The target was a TfoX C-terminal domain-containing protein from Planctomycetota. Its largely helical site combined basic side chains, exposed hydrophobic residues and a few acidic ones.

Target sequence: MLTWACVGESSMSSKIRMLRNIGPLSSRWLRDAGLIFVDQLRSLGPVAVYQLLQSKGYPVSRNLLWALAAGLQDRDWRELTLDEKSQLEKQLLE

Starting antibody Fv: VH: EVQLVESGGGVVQPGGSLRLSCVASGFTVRNSVMNWVRQAPGKGLEWVAFVTPDFGFKYYAESVRGRFTISRDDSKNTVFLQMDSLRPEDTAIYYCAKNADPDPRQGLGFVFEHWGQGTLVTVSS VL: QSALTQPASVSGSPGQSITISCTGTTSDVLDYDYVSWYQQHPGKAPKAIIFDVSKRPSGISNRFSGSKFGNTASLTISGLQAEDEADYYCAADAINTPILFGGGTKVTVL

This is the structural model for those sequences.
């Protein structure tokens, strides 16, 4: 039977720097902002992460948003459909 | 001026508990990665735990996972380390450490810019 | 056991230059520019002296310099002075932990 403590004993998730589509510069910005592990990205979602970096003054572009969203699905960011991008854009407005 | 002041160390028996505090001034703990780093007598540095800025994700060294809990009280600008099921090998000076502030133009990296004075934890029979 | 190997001790005479190595042994810890160095005098907290392989925080003497070649980072102290006698730790990003310290190097000034 798993105890409450056992939930905290799992292995750390993969590091964001190993994620597909994430280059050295984006990885550096994320790490400096305290975003190191993929489970943080999954928990917050790519839109919240993008907005966090933007609010901290990083010169992010929509390509980073696409890179984060696609990377979580192990896809090239250029494979995101117009519908998928539209849904991400909608979240930015909320 | 950034300052970090640890407290709560002491002598406990194996299996006991202690709660360490790190009171910060000169910056807002919510905005920084905050860490606990320990050093056993005559030994090197070992990272123990950190809490990330903003949303407060918590991570632990394997040696303490399931026994230690890091937490942050933003209203008191304070970081805590709850240490349960203490073992003799947990005997160490425990330092609170703040990561450098991010700099989008230079990228300062993950570096412990400010350290407290440390608080001694001794776990012995 | 640490995956970052440092010599246990290094010594030099005043005015000389010394170099402390920090070598990854089991991971790609040094494939990114996330190496930092810390100085610790006896009874004191550590102090960051180098970050990002070769950069110095404000207030750190230019006698301290850092470099990396392959899987080895190096700290060089030029113009060695008595106050440089301390323990020195490298730290780096590691696959399974957000930061990993080397075992430390005791610097003795003869």
């Amino acid at each position: 039977m798993l105890t409450w403590a056992c939930v905290g004993e799992s292995s750390m998730s993969s590091k964001i720097r190993m994620l597909r589509n994430i280059g050295p510069l984006s990885s550096r910005w994320l790490r400096d902002a305290g975003l190191i592990f993929v489970d943080q990205l999954r928990s917050l979602g790519p839109v919240a992460v993008y907005q966090l970096l933007q609010s901290k003054g990083y010169p992010v572009s929509r390509n980073l948003l696409w890179a984060l969203a696609a990377g979580l699905q192990d896809r090239d960011w250029r494979e995101l459909t117009l519908d998928e991008k539209s849904q991400l854009e909608k979240q930015l407005l909320e | 001026e950034v300052q970090l002041v640890e407290s709560g160390g002491g002598v406990v028996q194996p299996g006991g508990s202690l709660r360490l505090s790190c009171v910060a001034s000169g910056f807002t703990v919510r905005n920084s990665v905050m860490n606990w780093v320990r050093q056993a007598p005559g030994k090197g540095l070992e990272w123990v735990a950190f809490v990330t800025p903003d949303f407060g994700f918590k991570y632990y060294a394997e040696s303490v996972r399931g026994r230690f809990t890091i937490s942050r009280d933003d209203s008191k600008n304070t970081v805590f380390l709850q240490m349960d099921s203490l073992r003799p090998e947990d005997t160490a000076i425990y330092y609170c450490a703040k990561n450098a502030d991010p700099d989008p133009r230079q990228g300062l990296g993950f570096v412990f810019e400010h350290w407290g004075q440390g608080t001694l934890v001794t776990v012995s029979s | 056991q640490s995956a970052l190997t440092q010599p246990a001790s290094v010594s030099g005479s005043p005015g000389q230059s010394i170099t402390i190595s920090c070598t990854g042994t089991t991971s790609d810890v040094l494939d990114y520019d996330y190496v930092s160095w810390y100085q610790q005098h006896p009874g004191k907290a550590p102090k960051a002296i180098i970050f990002d392989v070769s950069k110095r925080p404000s207030g750190i003497s230019n006698r301290f310099s850092g470099s990396k070649f392959g899987n080895t980072a190096s700290l060089t102290i030029s113009g060695l002075q008595a106050e440089d006698e301390a323990d020195y730790y490298c730290a780096a990003d590691a696959i399974n932990t957000p930061i990993l310290f080397g075992g430390g190097t005791k610097v003795t000034v003869l």

Residues were numbered sequentially along each chain, not by an antibody scheme. All structures and effects on binding were computed, and none was measured in a laboratory. Each candidate was made from, and compared with, the best design so far, called the parent.

## Candidate 1

With heavy-chain Y59K + light-chain P98I, predicted association with the target deteriorated sharply. In the parent, Y59 in CDR-H2 lay against target M12, F37 and Q40 and hydrogen-bonded to D39, while the backbone of P98 in CDR-L3 bonded to target R31. The candidate could not be placed reliably. Losing the aromatic ring or the rigid proline could each have contributed.

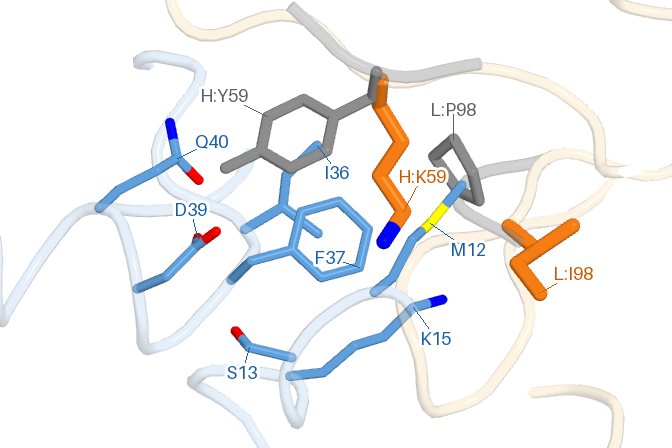
Heavy-chain Y59K + light-chain P98I are overlaid on the parent's pose near target M12, F37, D39 and Q40, with old side chains gray, new ones orange and target residues blue. Here and below, any dashes link polar atoms that lie close in one sampled model; some don't hold up in repeat predictions, and the text doesn't count them.

## Candidate 2

Judged against the parent, heavy-chain F110H + light-chain Y34L had a looser predicted hold. F110 in CDR-H3 had contacted target R31 and I36, and Y34 in CDR-L1 had rested against target R28 and R31. Broad aromatic faces suit arginine, which may explain the loss, although the new pose was uncertain.

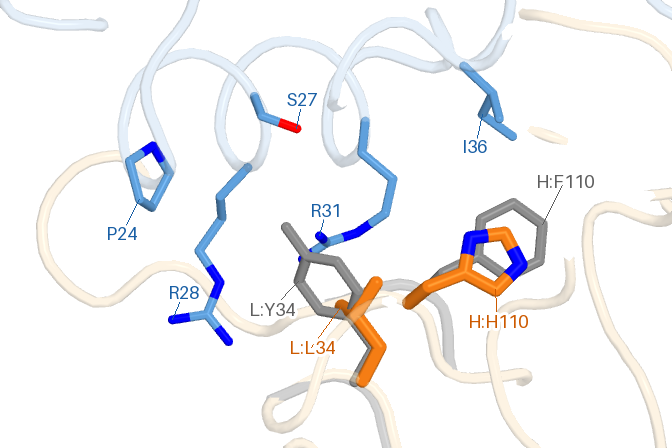
Heavy-chain F110H + light-chain Y34L are shown with target R28, R31 and I36.

## Candidate 3

Heavy-chain G107P was expected to come out about level with the parent. This CDR-H3 position kept its backbone hydrogen bond to target R28, and the proline ring added contact with R28 and W29. The backbone of heavy-chain L108 also bonded to target D32. These additions brought no clear benefit, and the starting design remained the parent.

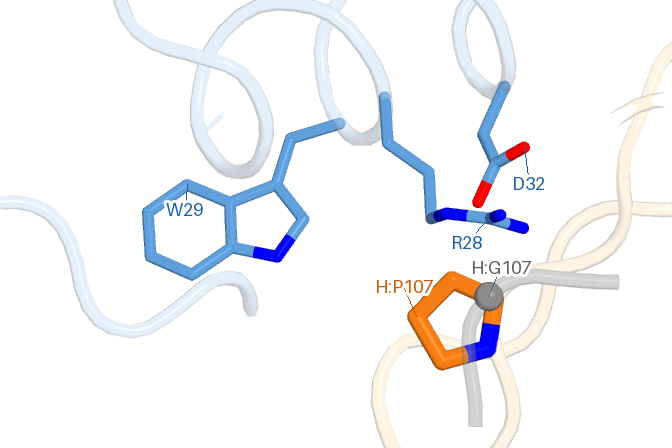
Heavy-chain G107P is shown with target R28, W29 and D32.

## Candidate 4

For heavy-chain D54F + light-chain Y32D, computed binding was much weaker than the parent's. D54 in CDR-H2 had formed a salt bridge with target K56, which phenylalanine cannot do. Y32 in CDR-L1 had no persistent target contact. The lost charge pair was a plausible cause, but no dependable pose emerged.

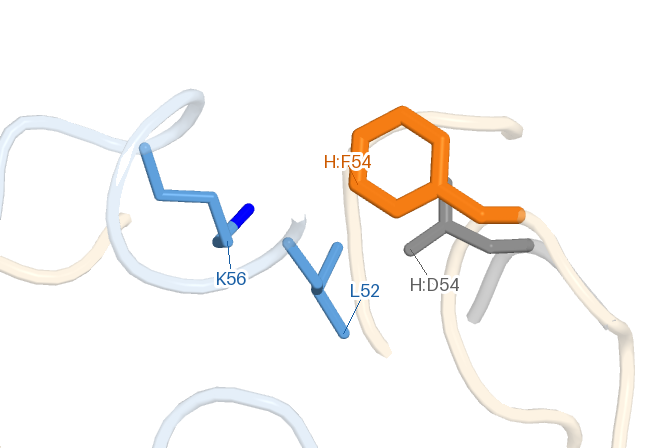
Heavy-chain D54F is shown with target L52 and K56.

## Candidate 5

Versus the parent, heavy-chain F55L + light-chain I95E was predicted to bind far worse. F55 in CDR-H2 had met target L44, whereas I95 in CDR-L3 only grazed target K15. Leucine may have covered the hydrophobic patch less well, but the pose was unresolved and the mutations could not be separated.

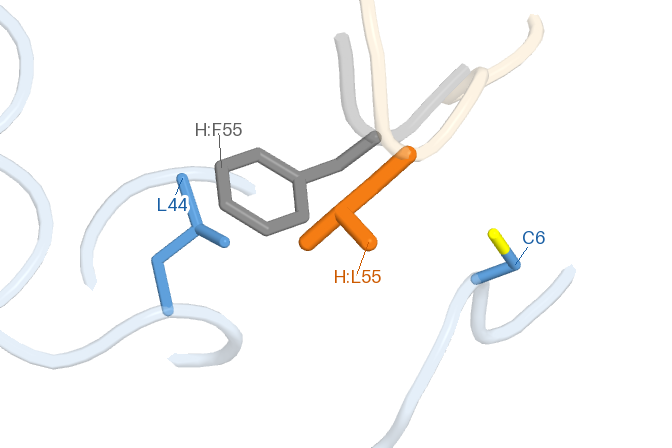
Heavy-chain F55L is shown with target C6 and L44.

## Candidate 6

With light-chain I95T + N96S, modelled association held steady. These CDR-L3 positions only brushed target K15 and M12, respectively, both before and after. Their peripheral location probably explained the tolerance for small polar residues. The parent was retained.

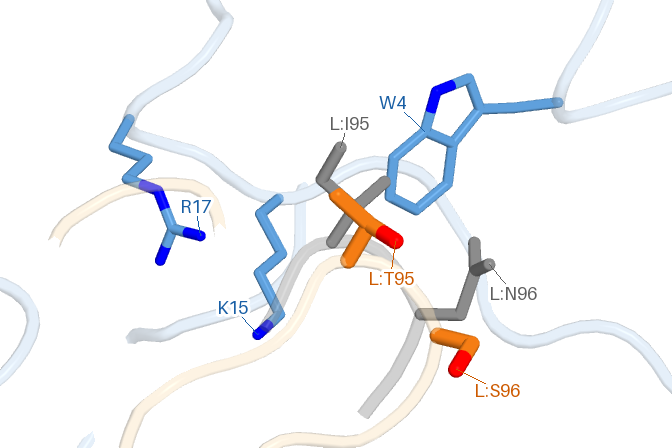
Light-chain I95T + N96S are shown with target W4, K15 and R17.

## Candidate 7

The predicted grip of heavy-chain Y59R + light-chain Y32F was much looser than the parent's. No reliable pose was obtained. Light-chain Y32 had lacked lasting target contact, so suspicion fell on heavy-chain Y59. A flexible cation could in principle pair with target D39, but might poorly replace a ring lying against M12 and F37.

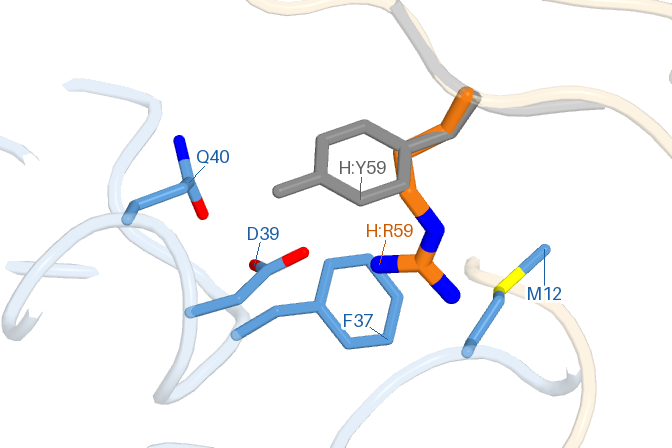
Heavy-chain Y59R is overlaid on the parent's pose near target M12, F37, D39 and Q40.

## Candidate 8

Heavy-chain G107E + F110A was expected to fall behind the parent. Alanine removed the ring that had contacted target R31 and I36, while glutamate added bulk and charge where the glycine backbone had bonded to target R28. Either might have disturbed CDR-H3, and the pose was too uncertain to tell.

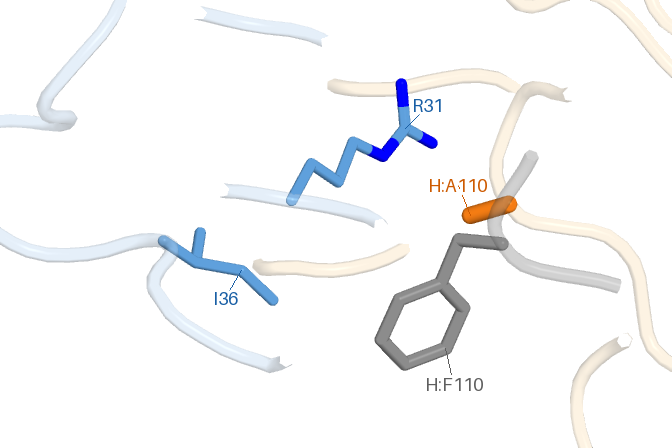
Heavy-chain F110A is shown with target R31 and I36.

## Candidate 9

For heavy-chain V33I, computed binding was stronger than the parent's. Valine in CDR-H1 had scarcely reached target G34, whereas isoleucine settled against it. The extra carbon probably filled space left by glycine's lack of a side chain. This candidate became the parent.

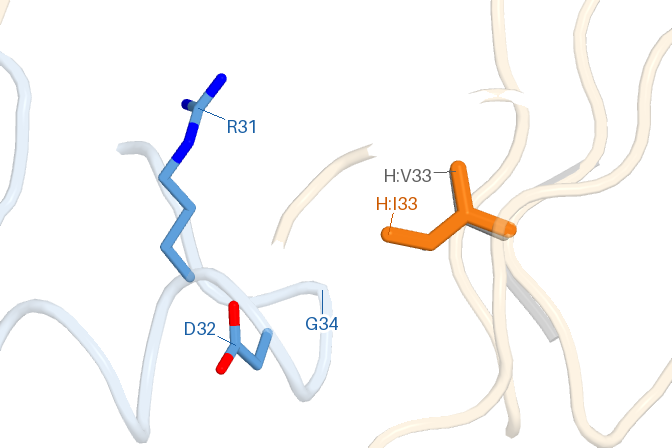
Heavy-chain V33I is shown with target R31, D32 and G34.

## Candidate 10

Relative to the new parent, heavy-chain G107P + E113A was predicted to bind better. P107 lay against target R28 in place of glycine's backbone hydrogen bond, and position 113 in CDR-H3 made no stable target contact in either form. Heavy-chain P53 gained contact with target G34. Light-chain Y34 lost a hydrogen bond to the target R28 backbone, but light-chain K55 no longer crowded that arginine's like charge.

Because G107P alone had been neutral in the starting design, the gain may have depended on E113A or the V33I background. Both mutations were carried forward.

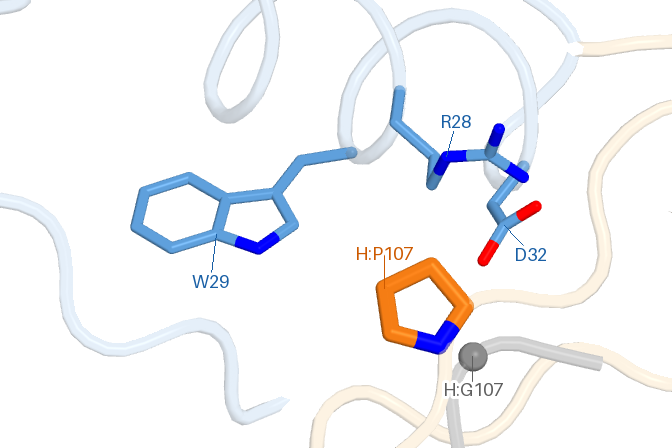
Heavy-chain G107P is shown with target R28, W29 and D32.

## Candidate 11

With heavy-chain F55Y + L108T, predicted association improved greatly. Y55 kept contact with target L44, though not L52. In CDR-H3, T108 preserved the backbone hydrogen bond to target D32 and added one through its hydroxyl, which leucine lacks. Heavy-chain P107 also gained contact with target W29, and the heavy-chain G109 backbone bonded to target R31. Better anchoring of this loop was a plausible explanation, although neither mutation was tested alone. The candidate became the parent.

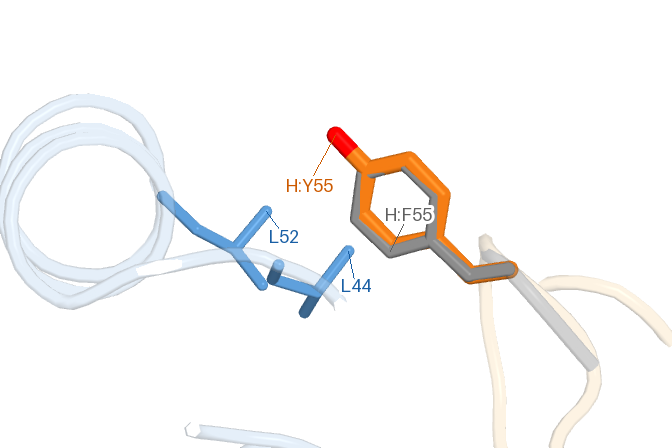
Heavy-chain F55Y is shown with target L44 and L52.

## Candidate 12

Compared with that parent, heavy-chain Y55K + F57H had a far looser modelled hold. K55 still touched target L44. H57, also in CDR-H2, kept contact with target Q40 and S43 and gained a hydrogen bond to S43, but lost L44. The salt bridge from heavy-chain D54 to target K56 also disappeared. More polar residues apparently suited this hydrophobic patch poorly.

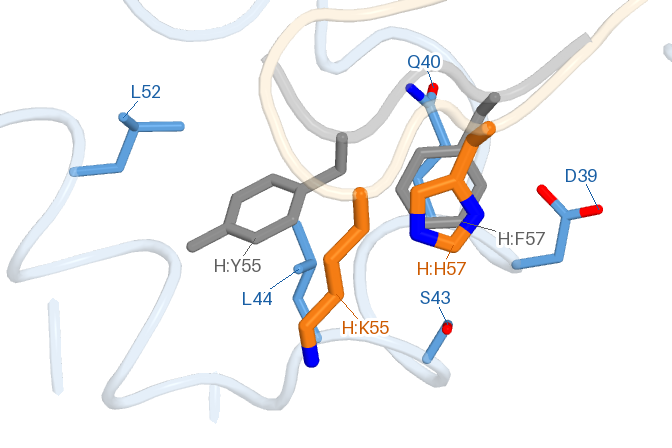
Heavy-chain Y55K + F57H are shown with target Q40, S43, L44 and L52.

## Candidate 13

Heavy-chain Y55F + light-chain L30F was expected to finish roughly even with the parent. F55 contacted target L44 as tyrosine had. L30 in CDR-L1 had touched target R17 and hydrogen-bonded to it through the backbone, whereas F30 made no sustained contact. Unless the effects cancelled, neither that contact nor the tyrosine hydroxyl was essential, which indirectly pointed to L108T for the earlier gain. The parent was unchanged.

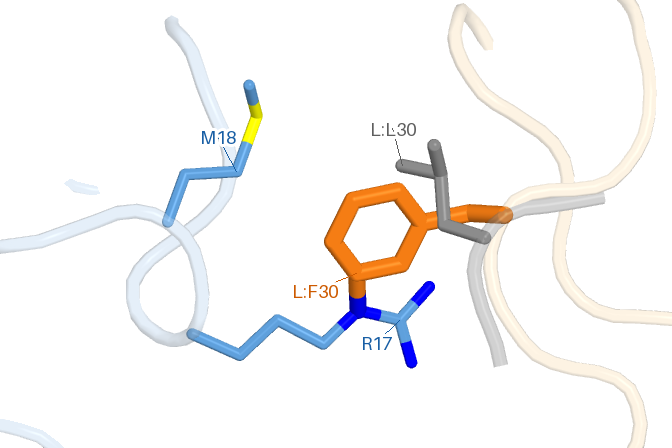
Light-chain L30F is shown with target R17 and M18.

## Candidate 14

For heavy-chain Y59W + G109N, computed binding was weaker than the parent's. W59 still met target F37 and D39, but lost Q40 and the hydrogen bond to D39. N109 only skimmed target R31 and D32, without glycine's backbone bond to R31. Heavy-chain W47 also lost contact with target M12. Both replacements may have been too bulky.

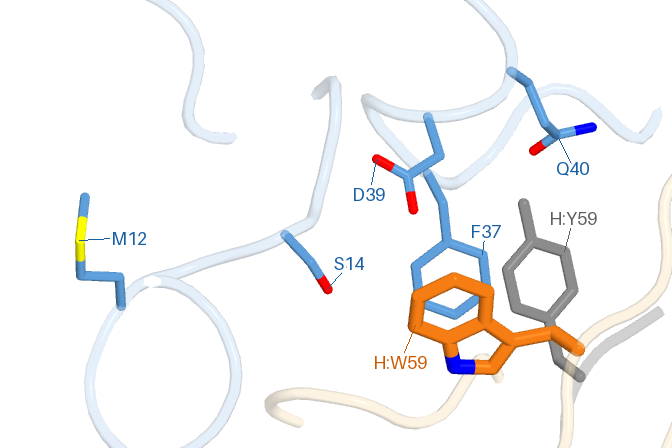
Heavy-chain Y59W is shown with target M12, F37, D39 and Q40.

## Candidate 15

Versus the parent, light-chain D93K was predicted to bind much worse. D93 in CDR-L3 had formed salt bridges with target K15, R17 and R31. K93 made no consistent target contact, and the antibody adopted a different pose. Charge reversal probably turned attraction to this basic cluster into repulsion.

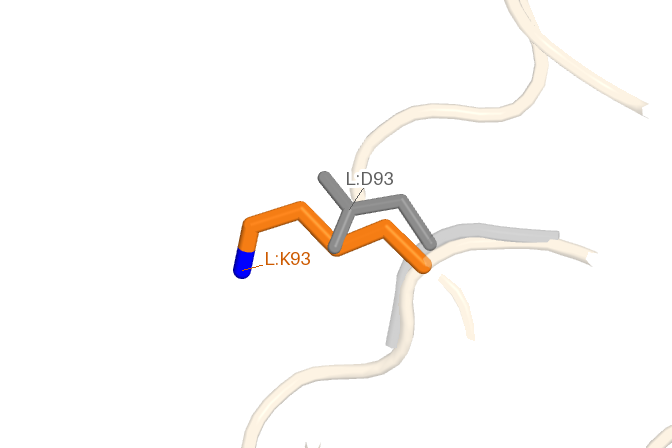
Light-chain D93K is shown with the parent overlaid on the new pose, where no target residue is close enough to be drawn.

## Final design and target preferences

Candidate 11 was the best overall, carrying heavy-chain V33I + F55Y + G107P + L108T + E113A. Its interface was modelled with confidence, and its predicted binding far exceeded that of the starting design.

Final sequence: VH: EVQLVESGGGVVQPGGSLRLSCVASGFTVRNSIMNWVRQAPGKGLEWVAFVTPDYGFKYYAESVRGRFTISRDDSKNTVFLQMDSLRPEDTAIYYCAKNADPDPRQPTGFVFAHWGQGTLVTVSS VL: QSALTQPASVSGSPGQSITISCTGTTSDVLDYDYVSWYQQHPGKAPKAIIFDVSKRPSGISNRFSGSKFGNTASLTISGLQAEDEADYYCAADAINTPILFGGGTKVTVL

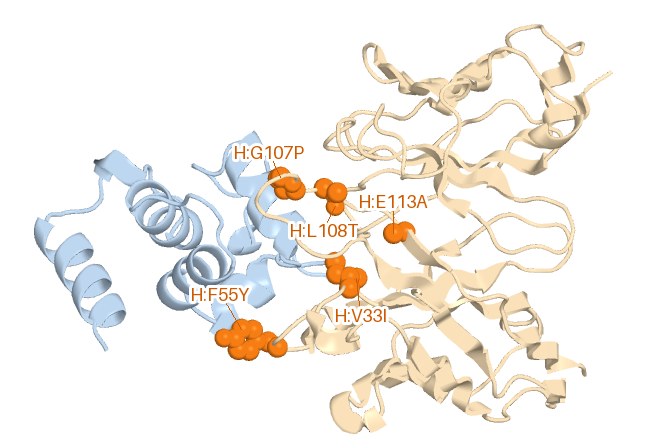
The final complex is shown with the target pale blue, the antibody pale orange and mutated side chains as orange spheres.

The predictions favored an acidic residue at light-chain 93, facing target K15, R17 and R31, and isoleucine at heavy-chain 33, against target G34. Evidence elsewhere came mostly from paired mutations and was less direct. It supported aromatic rings at heavy-chain 55 and 57 over target L44, and at heavy-chain 110 and light-chain 34 beside target R31. It also favored heavy-chain Y59 at target F37 and D39, heavy-chain D54 opposite target K56, and a compact heavy-chain P107, T108 and G109 segment along target R28 to D32.

The changes to avoid, on these predictions, were positive charge at light-chain 93, smaller or charged replacements for the contacting aromatics, and added bulk at heavy-chain 59 and 109. Light-chain 30, 95 and 96 appeared more tolerant.